The target was a bacterial OB-fold domain-containing protein from a Gammaproteobacteria bacterium.

Target sequence: MNLKPSLITFILAACFSGNVLAQYTGPTTGQMHHLKEILEDSKDEQQVRIKGYLIEKTGDETYLFESDNHVISVEIEQEDFPRQEFNETHLIEITGEVDRDKGEQPEIEVDSITIVK

Starting antibody Fv, numbered sequentially along each chain: VH: EVQLQESGPSLVKPSQTLSLTCSVTGDSINDLSWSWIRKFPGNKLEYMGYIDDLGDTYYHPSLKSRISITRDTSKNQYYLQLNSVTTEDTATYYCARDGLRYWGQGTSVTVSS VL: DIVLTQSPATLSVTPGDSVSLSCRASQSVSYDLHWYQQKSHESPRLLIKYESIRVSGIPSRFSGSGSGTDFTLSINSVETEDFGMYFCQQNYNDVITFGGGTKLEIK

Modelled complex:
């Protein structure tokens, strides 16, 4: 079983974010919300929060995610799925970060899934 | 289940403004993009434009001078206005959600004297 | 604009026949090609997204293939409810266009 780089990164980030030091309640910067812009302009490790649909399982932990007529491959570990069943007709919101390997299409390493409707 | 329903006049005179409403149930129009498409006599489909989750719009270049898409999120409705219509605007008009996965039933509009 | 040319314009078949409907793009649309069915007095119904992904609830007799500029919708063993119009649609560069359609009719 291969441990994915994003999982390791999250564990380290979670240790970092365990503090309740910041009281900023305004907009957060650096998080992208539209897949078209993510495909065109994002950098490796770019944070994302986007709504869309999981339209196909493509591998063991990989899926095709569609938002506003664009698609991207996403990686989702089994334990990150909600208990509530859903399919490609259900709108979901994902958070995660962009993974841009050399010579390959960008992917998203998913941190969370929320079923919107 | 998401449902979309078009409403508006079935007959409009040339040079007038065509105004259509799309009523959405089962989902919020604050999520993703919402489109207008029309089908001409002879089965030609034309994508007209969309309004996104921020209220920003895209319009097909051939319509940009005449088209307006707006929304009222409190009513969960979005709207098409097409100014200065001619008989060439006679078509069935559809509203549709993101990815064109869900379509309304369509409303037939005739532009005629 | 990217022009989608569908052929044949009309395809007459007997139920049980297997058929292929062609869509050719004027330039590459990669895999960003989608198929719709429209029966008389109905709205378009999405069949296939992104060249080959069948939407939930669409019978397995429908399948899509191709890439770049040449795409095919295949219907294995046509059934009576399959007769109607079929359209391809692309969204490769944010200017959505549709093909002119193929009418599938009973022989």
């Amino acid at each position: 079983m291969n441990l994915k780089p994003s999982l390791i990164t999250f564990i380290l980030a979670a240790c970092f974010s365990g503090n309740v030091l910041a009281q900023y309640t305004g907009p957060t910067t650096g998080q992208m919300h539209h897949l078209k812009e993510i495909l065109e302009d994002s950098k490796d490790e770019q944070q994302v929060r986007i709504k869309g649909y999981l339209i196909e399982k493509t591998g063991d932990e990989t899926y095709l995610f569609e938002s506003d007529n664009h698609v991207i491959s996403v990686e989702i570990e089994q334990e990150d799925f909600p208990r509530q069943e859903f399919n490609e007709t259900h709108l979901i919101e994902i958070t995660g970060e962009v993974d841009r390997d050399k010579g390959e299409q960008p992917e998203i390493e998913v941190d969370s899934i929320t079923i919107v409707k | 289940e998401v449902q979309l329903q078009e409403s508006g006049p079935s007959l409009v005179k040339p040079s007038q403004t065509l105004s259509l409403t799309c009523s959405v149930t089962g989902d919020s129009i604050n999520d993703l993009s919402w489109s207008w498409i029309r089908k001409f006599p002879g089965n030609k489909l034309e994508y007209m434009g969309y309004i996104d989750d921020l209220g920003d719009t895209y319009y097909h270049p051939s319509l940009k001078s005449r088209i307006s898409i707006t929304r009222d999120t409190s009513k969960n409705q979005y709207y098409l206005q097409l100014n200065s219509v001619t008989t060439e605007d006679t078509a069935t008009y559809y509203c549709a959600r993101d990815g064109l996965r869900y379509w309304g039933q369509g409303t037939s509009v005739t532009v005629s004297s | 604009d990217i022009v989608l040319t569908q052929s044949p314009a009309t395809l007459s078949v007997t139920p049980g026949d297997s058929v292929s409907l062609s869509c050719r793009a004027s330039q590459s649309v990669s895999y960003d090609l989608h198929w719709y069915q429209q029966k008389s007095h109905e709205s378009p119904r999405l069949l296939i997204k992104y060249e080959s992904i069948r939407v939930s609830g669409i019978p397995s007799r429908f399948s899509g293939s191709g890439s770049g500029t040449d795409f095919t919708l295949s219907i294995n063993s046509v059934e009576t409810e399959d007769f109607g119009m079929y359209f391809c649609q692309q969204n490769y560069n944010d200017v959505i266009t549709f093909g002119g359609g193929t009418k599938l009719e009973i022989k």

All structures and effects described here were computed by a structural model, and none was verified by measurement.

The first candidate had proline in place of light Lys49 and asparagine in place of light Tyr50. The lysine had formed a salt bridge with target Glu66. The tyrosine had rested against target Ile55, Glu66 and Val71 and hydrogen-bonded to Glu66 and the Asn69 backbone. With these substitutions, binding was predicted to be far poorer. No reliable pose emerged, but losing both partners of Glu66 and a broad aromatic surface was a plausible cause.

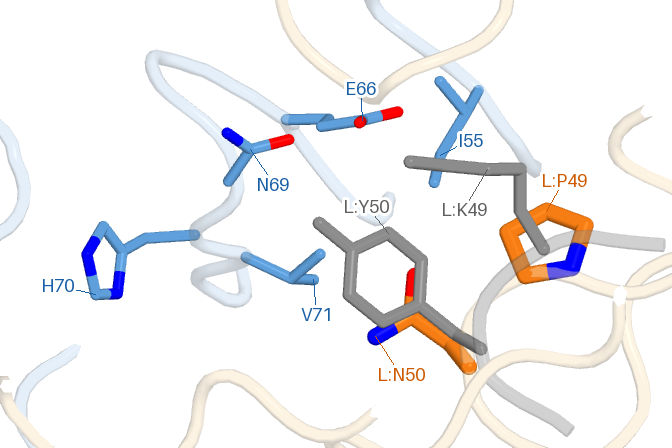
Asparagine at light 50 and proline at light 49 near target Ile55, Glu66 and Asn69, with old side chains gray, new ones orange and target residues blue. These views use one predicted model apiece and draw its polar contacts as dashes; the text follows the consensus of the predictions, so the two can differ.

Returning to the starting design, the next candidate put lysines in place of heavy Asp98, which sat near the like charge of target Asp68, and heavy Gly99, whose backbone hydrogen-bonded to target Asn69. Judged against the best design so far, its predicted hold was much looser. The model could not place it with confidence. Positive charge might have seemed to suit Asp68, but two long side chains may have crowded this turn of CDR-H3.

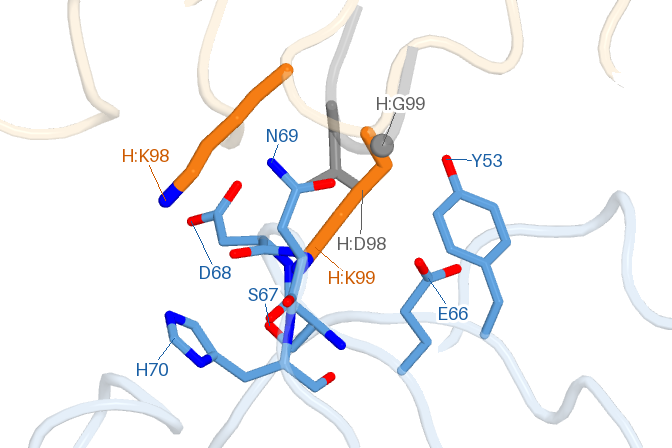
Lysines at heavy 98 and 99, laid onto the earlier pose beside target Glu66, Asp68 and Asn69.

Valine in place of heavy Asp98, beside target Asp68, was then paired with isoleucine in place of light Tyr50, over target Ile55, Glu66 and Val71. In this variant the modelled hold was far weaker, and the pose was uncertain. Isoleucine lacks tyrosine's flat ring and hydroxyl, a loss that may have outweighed any relief of charge repulsion.

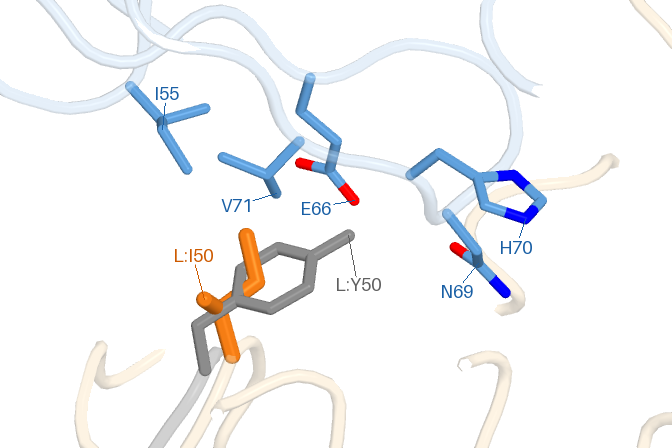
Isoleucine at light 50 with target Ile55, Glu66 and Val71.

Another candidate carried serine in place of heavy Asp31 and glutamine in place of light Ser56. The aspartate had lain against target Lys51 and Leu91, forming a salt bridge with the lysine, while Ser56 had hydrogen-bonded to target Glu88. The variant was predicted to perform much worse than the best design so far. No dependable pose was found, though the missing charge opposite Lys51 was a reasonable suspect.

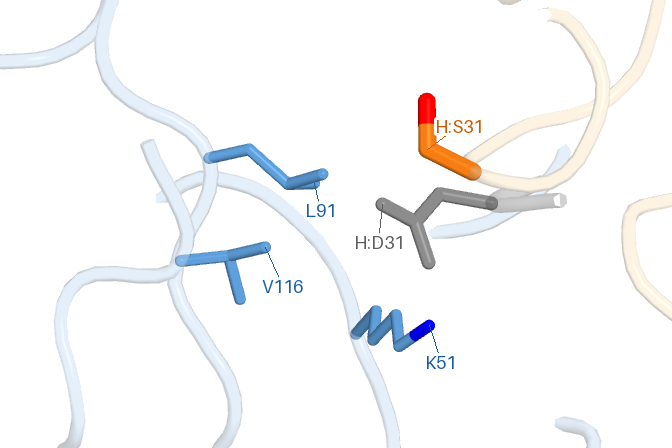
Serine at heavy 31 with target Lys51, Leu91 and Val116.

Next came methionine in place of heavy Asp98, lysine in place of heavy Arg101 and phenylalanine in place of light Val95. Asp98 had faced target Asp68, Arg101 had formed a salt bridge with target Glu66, and Val95 had made no lasting contact. Together they greatly strengthened predicted binding, and all three were carried forward.

Met98 settled against target Asp68 and Asn69, while neither Lys101 nor Phe95 touched the target steadily. Heavy Arg97 gained packing on target Tyr53 and light Tyr50 on target His70, although light Ile53 lost its contact with target Ile55 and light Ser56 a hydrogen bond to target Glu88. Exchanging repulsion for a flexible, neutral packing surface probably helped, but the methionine was not tested alone.

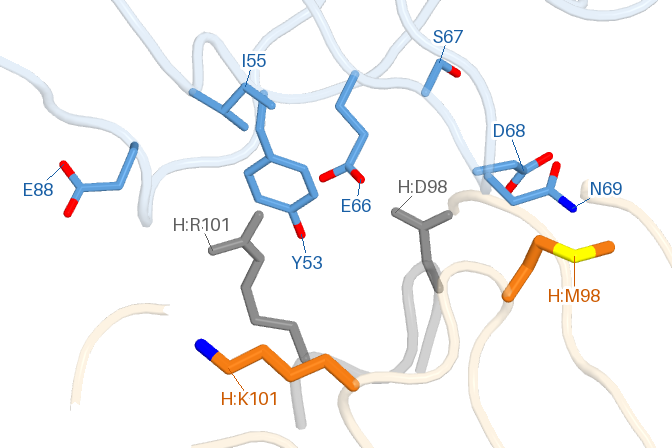
Methionine at heavy 98 and lysine at heavy 101 with target Glu66, Asp68 and Asn69.

On that new background, isoleucine went in place of heavy Met98, which lay on target Asp68 and Asn69, and serine in place of light Tyr50. The tyrosine now spanned target Ile55, Glu66 and Asn69 through Val71. Predicted affinity worsened sharply, and the model settled on no pose. Serine kept a hydroxyl but presumably lacked the reach to use it, and branched isoleucine may have fitted less well than methionine.

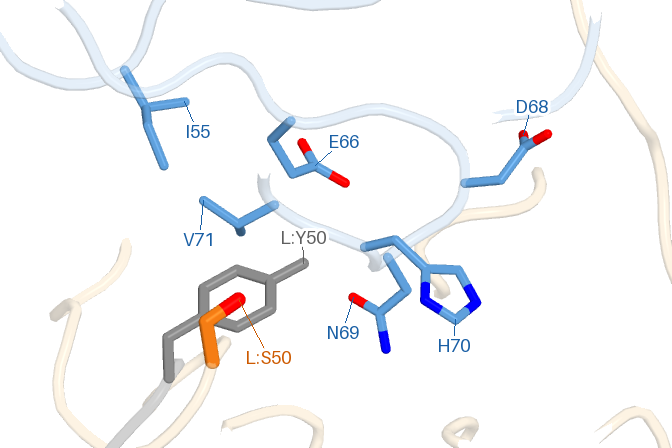
Serine at light 50 with target Ile55, Glu66, His70 and Val71.

The following candidate had aspartate in place of heavy Leu54, which had leaned on target His34, and alanine in place of light Glu51, which had no stable contact. With this pair, binding was predicted to be better, and both were kept. Asp54 hydrogen-bonded to target His33, while Ala51 stayed clear of the target. A carboxylate is a natural partner for histidine, though removing a negative charge near an acidic target could also have contributed.

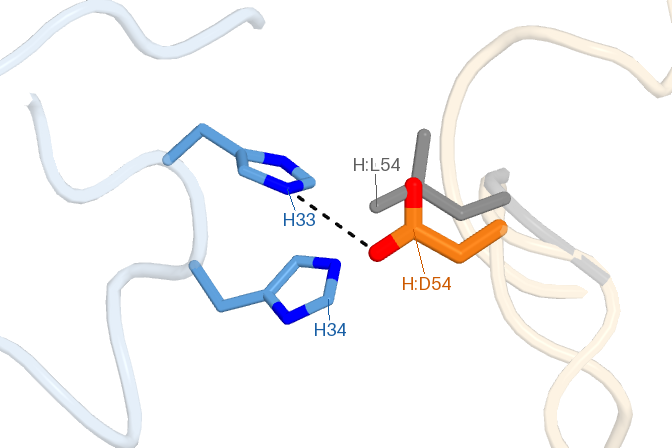
Aspartate at heavy 54 with target His33 and His34.

Three heavy-chain substitutions followed: tyrosine in place of Ser33, histidine in place of Asp53 and asparagine in place of Asp54. The old residues had hydrogen-bonded to target Asp68, His34 and His33, respectively. Compared with the best design so far, the computed hold was far looser, with no trustworthy pose. The ring may have been too bulky beside Asp68, and the target histidines had lost both acidic partners.

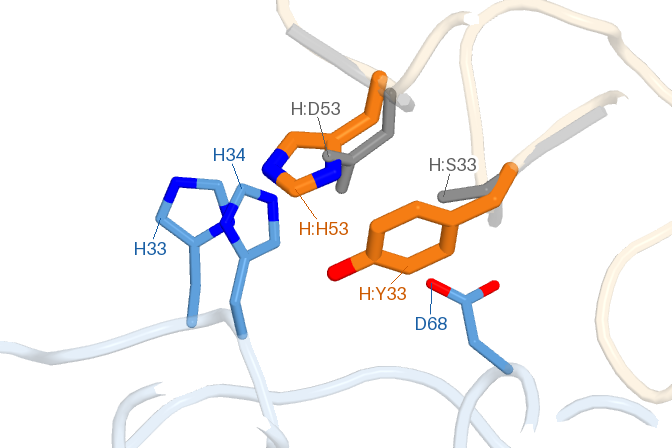
Tyrosine at heavy 33 and histidine at heavy 53, laid onto the earlier pose near target His33, His34 and Asp68.

Glutamine in place of heavy Asp31, the salt-bridge partner of target Lys51, was combined with leucine in place of light Tyr50, which bonded to target Glu66 and the Asn69 and His70 backbone. This variant's predicted hold was much weaker. Gln31 hydrogen-bonded to Lys51 and touched target Leu91 and Val116, but Leu50 reached only target Val71. Heavy Leu32 also came away from target Asp68, and heavy Asp54 from target His33. A neutral amide and an aliphatic side chain apparently could not replace the charge pair and the tyrosine's network.

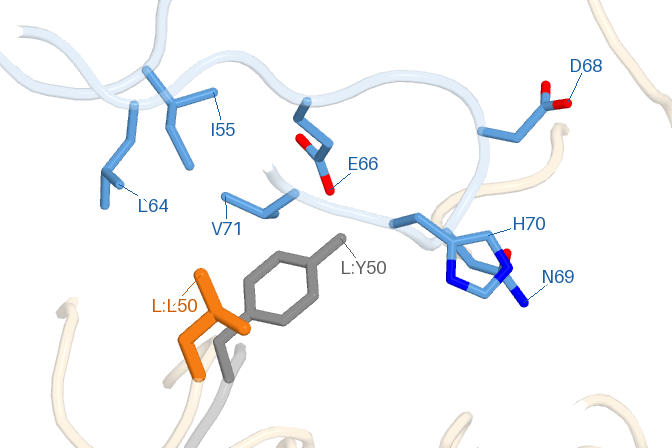
Leucine at light 50 with target Ile55, Glu66, Asn69, His70 and Val71.

The next candidate placed alanine at heavy Met98 and serine at heavy Gly99, and restored valine in place of light Phe95. Met98 had covered target Asp68 and Asn69, Gly99 had only grazed them, and Phe95 had no steady contact. It was predicted to perform worse than the best design so far.

Ala98 retained only Asp68, Ser99 brushed target Glu66, Asp68 and Asn69, and Val95 remained out of contact. Light Ile53 gained packing on target Glu56, but light Tyr50 lost its hydrogen bonds to the target backbone at Asn69 and His70. The changes in CDR-H3 may thus have unsettled the light chain's grip on the same loop.

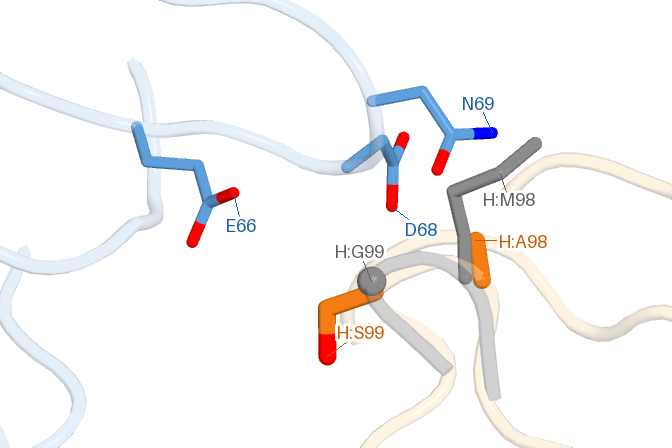
Alanine at heavy 98 and serine at heavy 99 near target Glu66, Asp68 and Asn69, with the old binder laid onto the new pose.

In CDR-H1, tyrosine went in place of heavy Asp27, which skimmed target Tyr53 and Lys117, and asparagine in place of heavy Asp31, which met target Lys51 and Leu91. The pair greatly weakened predicted binding and left the pose unresolved. Asparagine nearly matches aspartate in shape, which pointed to the charge at position 31, although the added tyrosine could have shared the blame.

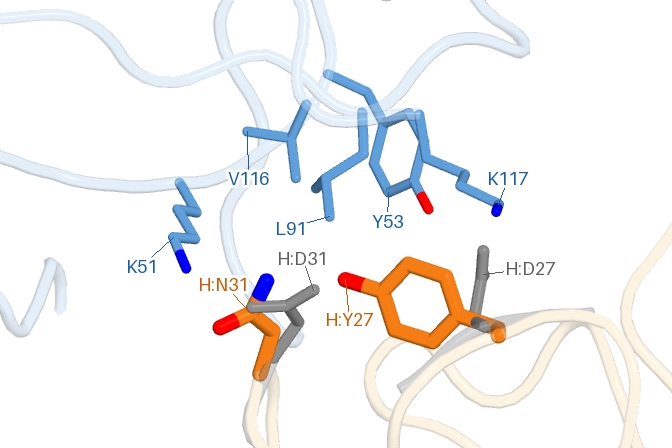
Asparagine at heavy 31 and tyrosine at heavy 27, laid onto the earlier pose near target Lys51, Tyr53 and Lys117.

Another candidate had tyrosine in place of heavy Gly26, proline in place of heavy Leu32 and methionine in place of light Tyr50. Gly26 had just reached target Lys117, Leu32 had nestled against target Lys51, Asp68 and Leu91, and Tyr50 had bridged target Ile55, Glu66 and the Asn69 loop. Computed affinity fell steeply, and no credible pose was obtained. Proline may have distorted CDR-H1, and methionine could not reproduce tyrosine's hydroxyl bonding.

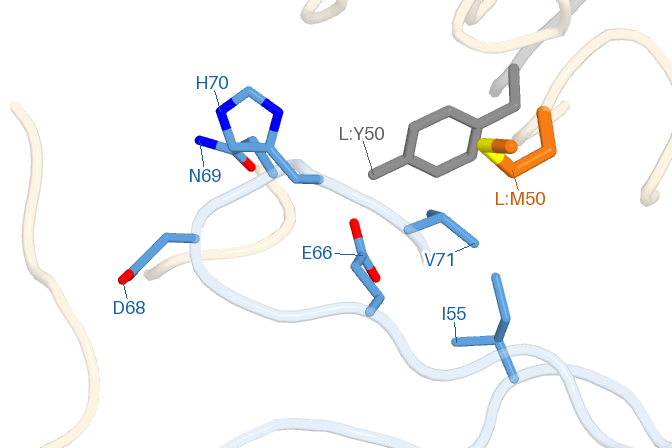
Methionine at light 50 with target Ile55, Glu66, Asn69 and Val71.

Arginine in place of heavy Gly26 and phenylalanine in place of heavy Gly99 then accompanied leucine in place of light Asp94. Gly26 had brushed target Lys117, and Gly99 target Asp68 and Asn69. Asp94 had formed a salt bridge with target Lys36, though it lay near the like charge of target Glu40. With these substitutions, binding was expected to be far poorer. Without a reliable pose the cause stayed open, but crowding at position 99 and the lost salt bridge were both plausible.

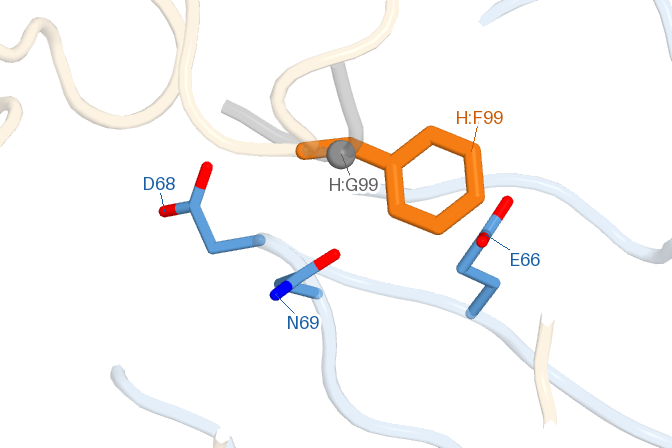
Phenylalanine at heavy 99 with target Glu66, Asp68 and Asn69.

Asparagines were next put in place of heavy Ser33, which hydrogen-bonded to target Asp68 through both backbone and side chain, and heavy Met98, which lay against target Asp68 and Asn69. Set against the best design so far, the predicted hold was much looser, and the placement was uncertain. Polarity alone seemed insufficient here, perhaps because Asp68 needed a compact donor on one side and a longer nonpolar surface on the other.

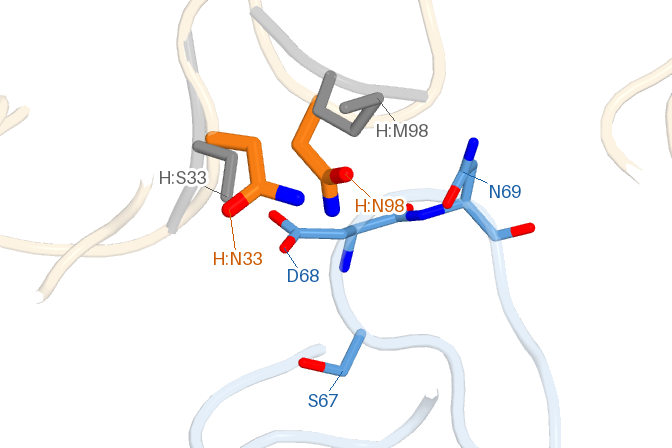
Asparagines at heavy 98 and 33, laid onto the earlier pose near target Ser67, Asp68 and Asn69.

In CDR-L1, isoleucine went in place of light Tyr31 and tyrosine in place of light Asp32. Neither old residue touched the target steadily in the best design so far. In this variant the modelled hold was stronger, and both substitutions were carried forward.

Tyr32 lay against target His70 and Val71 and hydrogen-bonded to the Val71 backbone, while Ile31 only grazed Val71. Light Asn91 also gained a hydrogen bond to target Asn69. The new tyrosine's combination of packing and hydrogen bonding was the likeliest explanation, though it was not separated from the isoleucine.

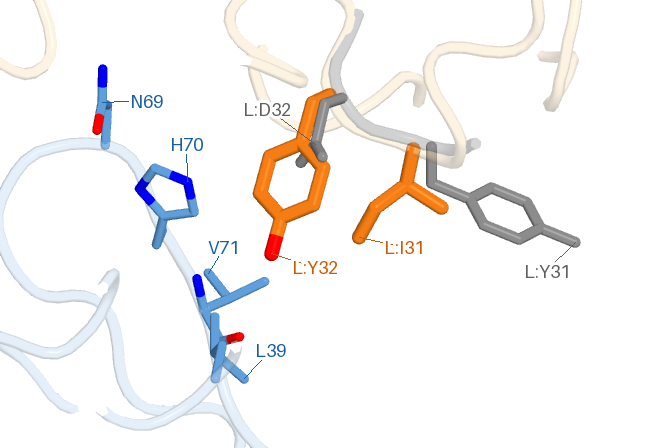
Tyrosine at light 32 and isoleucine at light 31 with target Asn69, His70 and Val71.

Glutamine in place of heavy Met98, on target Asp68 and Asn69, was then joined by serine in place of light Asn91, which had packed against Asn69 and hydrogen-bonded to its backbone and side chain. The candidate was predicted to perform far worse than the best design so far.

Both new residues made only glancing contact. Heavy Asp27 and Asp31 gained salt bridges to target Lys117, but heavy Leu32 left target Lys51 and Asp68, and heavy Ser33 lost its backbone bond to Asp68. The binder seemed to have shifted as its grip on Asn69 loosened, and the new charge pairs did not compensate.

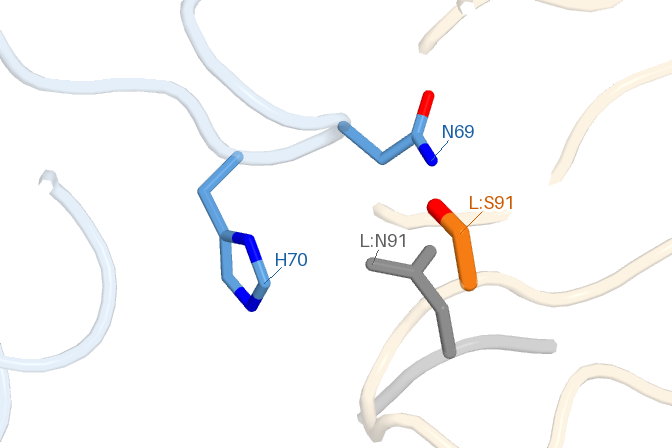
Serine at light 91 with target Asn69 and His70.

A further candidate had histidine in place of heavy Leu32, threonine in place of heavy Ser33 and methionine in place of light Asn91. Leu32 had touched target Lys51, Asp68 and Leu91, while Ser33 had hydrogen-bonded to Asp68 and Asn91 to target Asn69. The combination greatly weakened predicted binding.

Heavy His32 kept only Leu91 and bonded to target Lys117, and Thr33 retained the side-chain bond to Asp68 but not the backbone one. Met91 packed on Asn69 without hydrogen-bonding to it, its backbone bonding to target His70 instead. Heavy Asp27 and Asp31 again paired with Lys117, and heavy Asp52 touched target His34 while heavy Asp53 lost its bond there. These replacement contacts apparently could not make up for the weakened hold on Asp68 and Asn69.

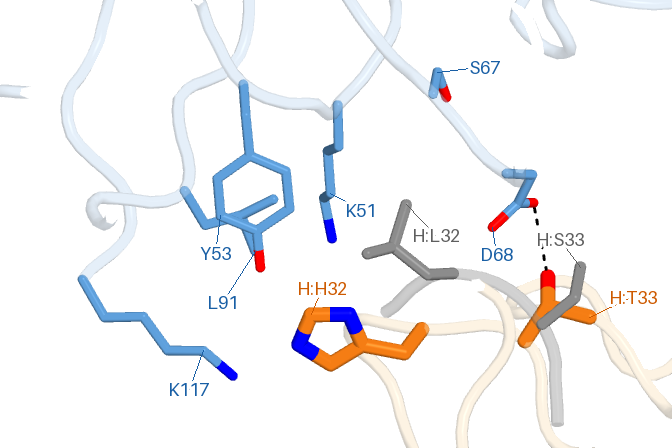
Histidine at heavy 32 and threonine at heavy 33 with target Lys51, Asp68, Leu91 and Lys117.

The best design overall carried heavy Asp54, Met98 and Lys101 with light Ile31, Tyr32, Ala51 and Phe95. It was predicted to bind far better than the starting antibody, with a confidently modelled interface.

Final sequence: VH: EVQLQESGPSLVKPSQTLSLTCSVTGDSINDLSWSWIRKFPGNKLEYMGYIDDDGDTYYHPSLKSRISITRDTSKNQYYLQLNSVTTEDTATYYCARMGLKYWGQGTSVTVSS VL: DIVLTQSPATLSVTPGDSVSLSCRASQSVSIYLHWYQQKSHESPRLLIKYASIRVSGIPSRFSGSGSGTDFTLSINSVETEDFGMYFCQQNYNDFITFGGGTKLEIK

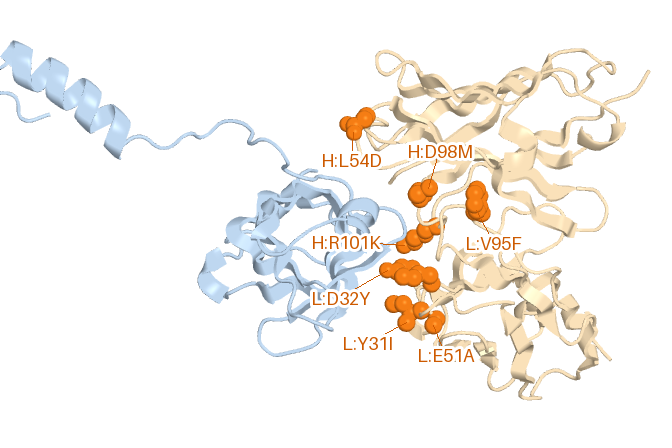
The final complex, with the target pale blue, the binder pale orange and side chains that differ from the start as orange spheres.

The predictions favored a binder that enclosed the target's Glu66 to Val71 stretch with both chains. On the light chain, that meant tyrosines at 50 and 32 for packing and hydrogen bonding, a lysine at 49 opposite Glu66, and an amide at 91 for Asn69. On the heavy chain, it meant a small hydroxyl at 33 for Asp68, a flexible nonpolar methionine at 98 and glycine at 99. Around this core, heavy Leu32 supplied packing and heavy Arg97 met target Tyr53. Aspartates suited the edges: heavy 31 for target Lys51, heavy 53 and 54 for target His34 and His33, and light 94 for target Lys36.

The predictions argued against replacing light Tyr50 or Asn91, neutralizing heavy Asp31, enlarging heavy Ser33 or Gly99, leaving an acid at heavy 98, or trading central contacts for salt bridges to target Lys117. Because every candidate combined substitutions, these preferences remained inferences, best supported where the same position was changed repeatedly.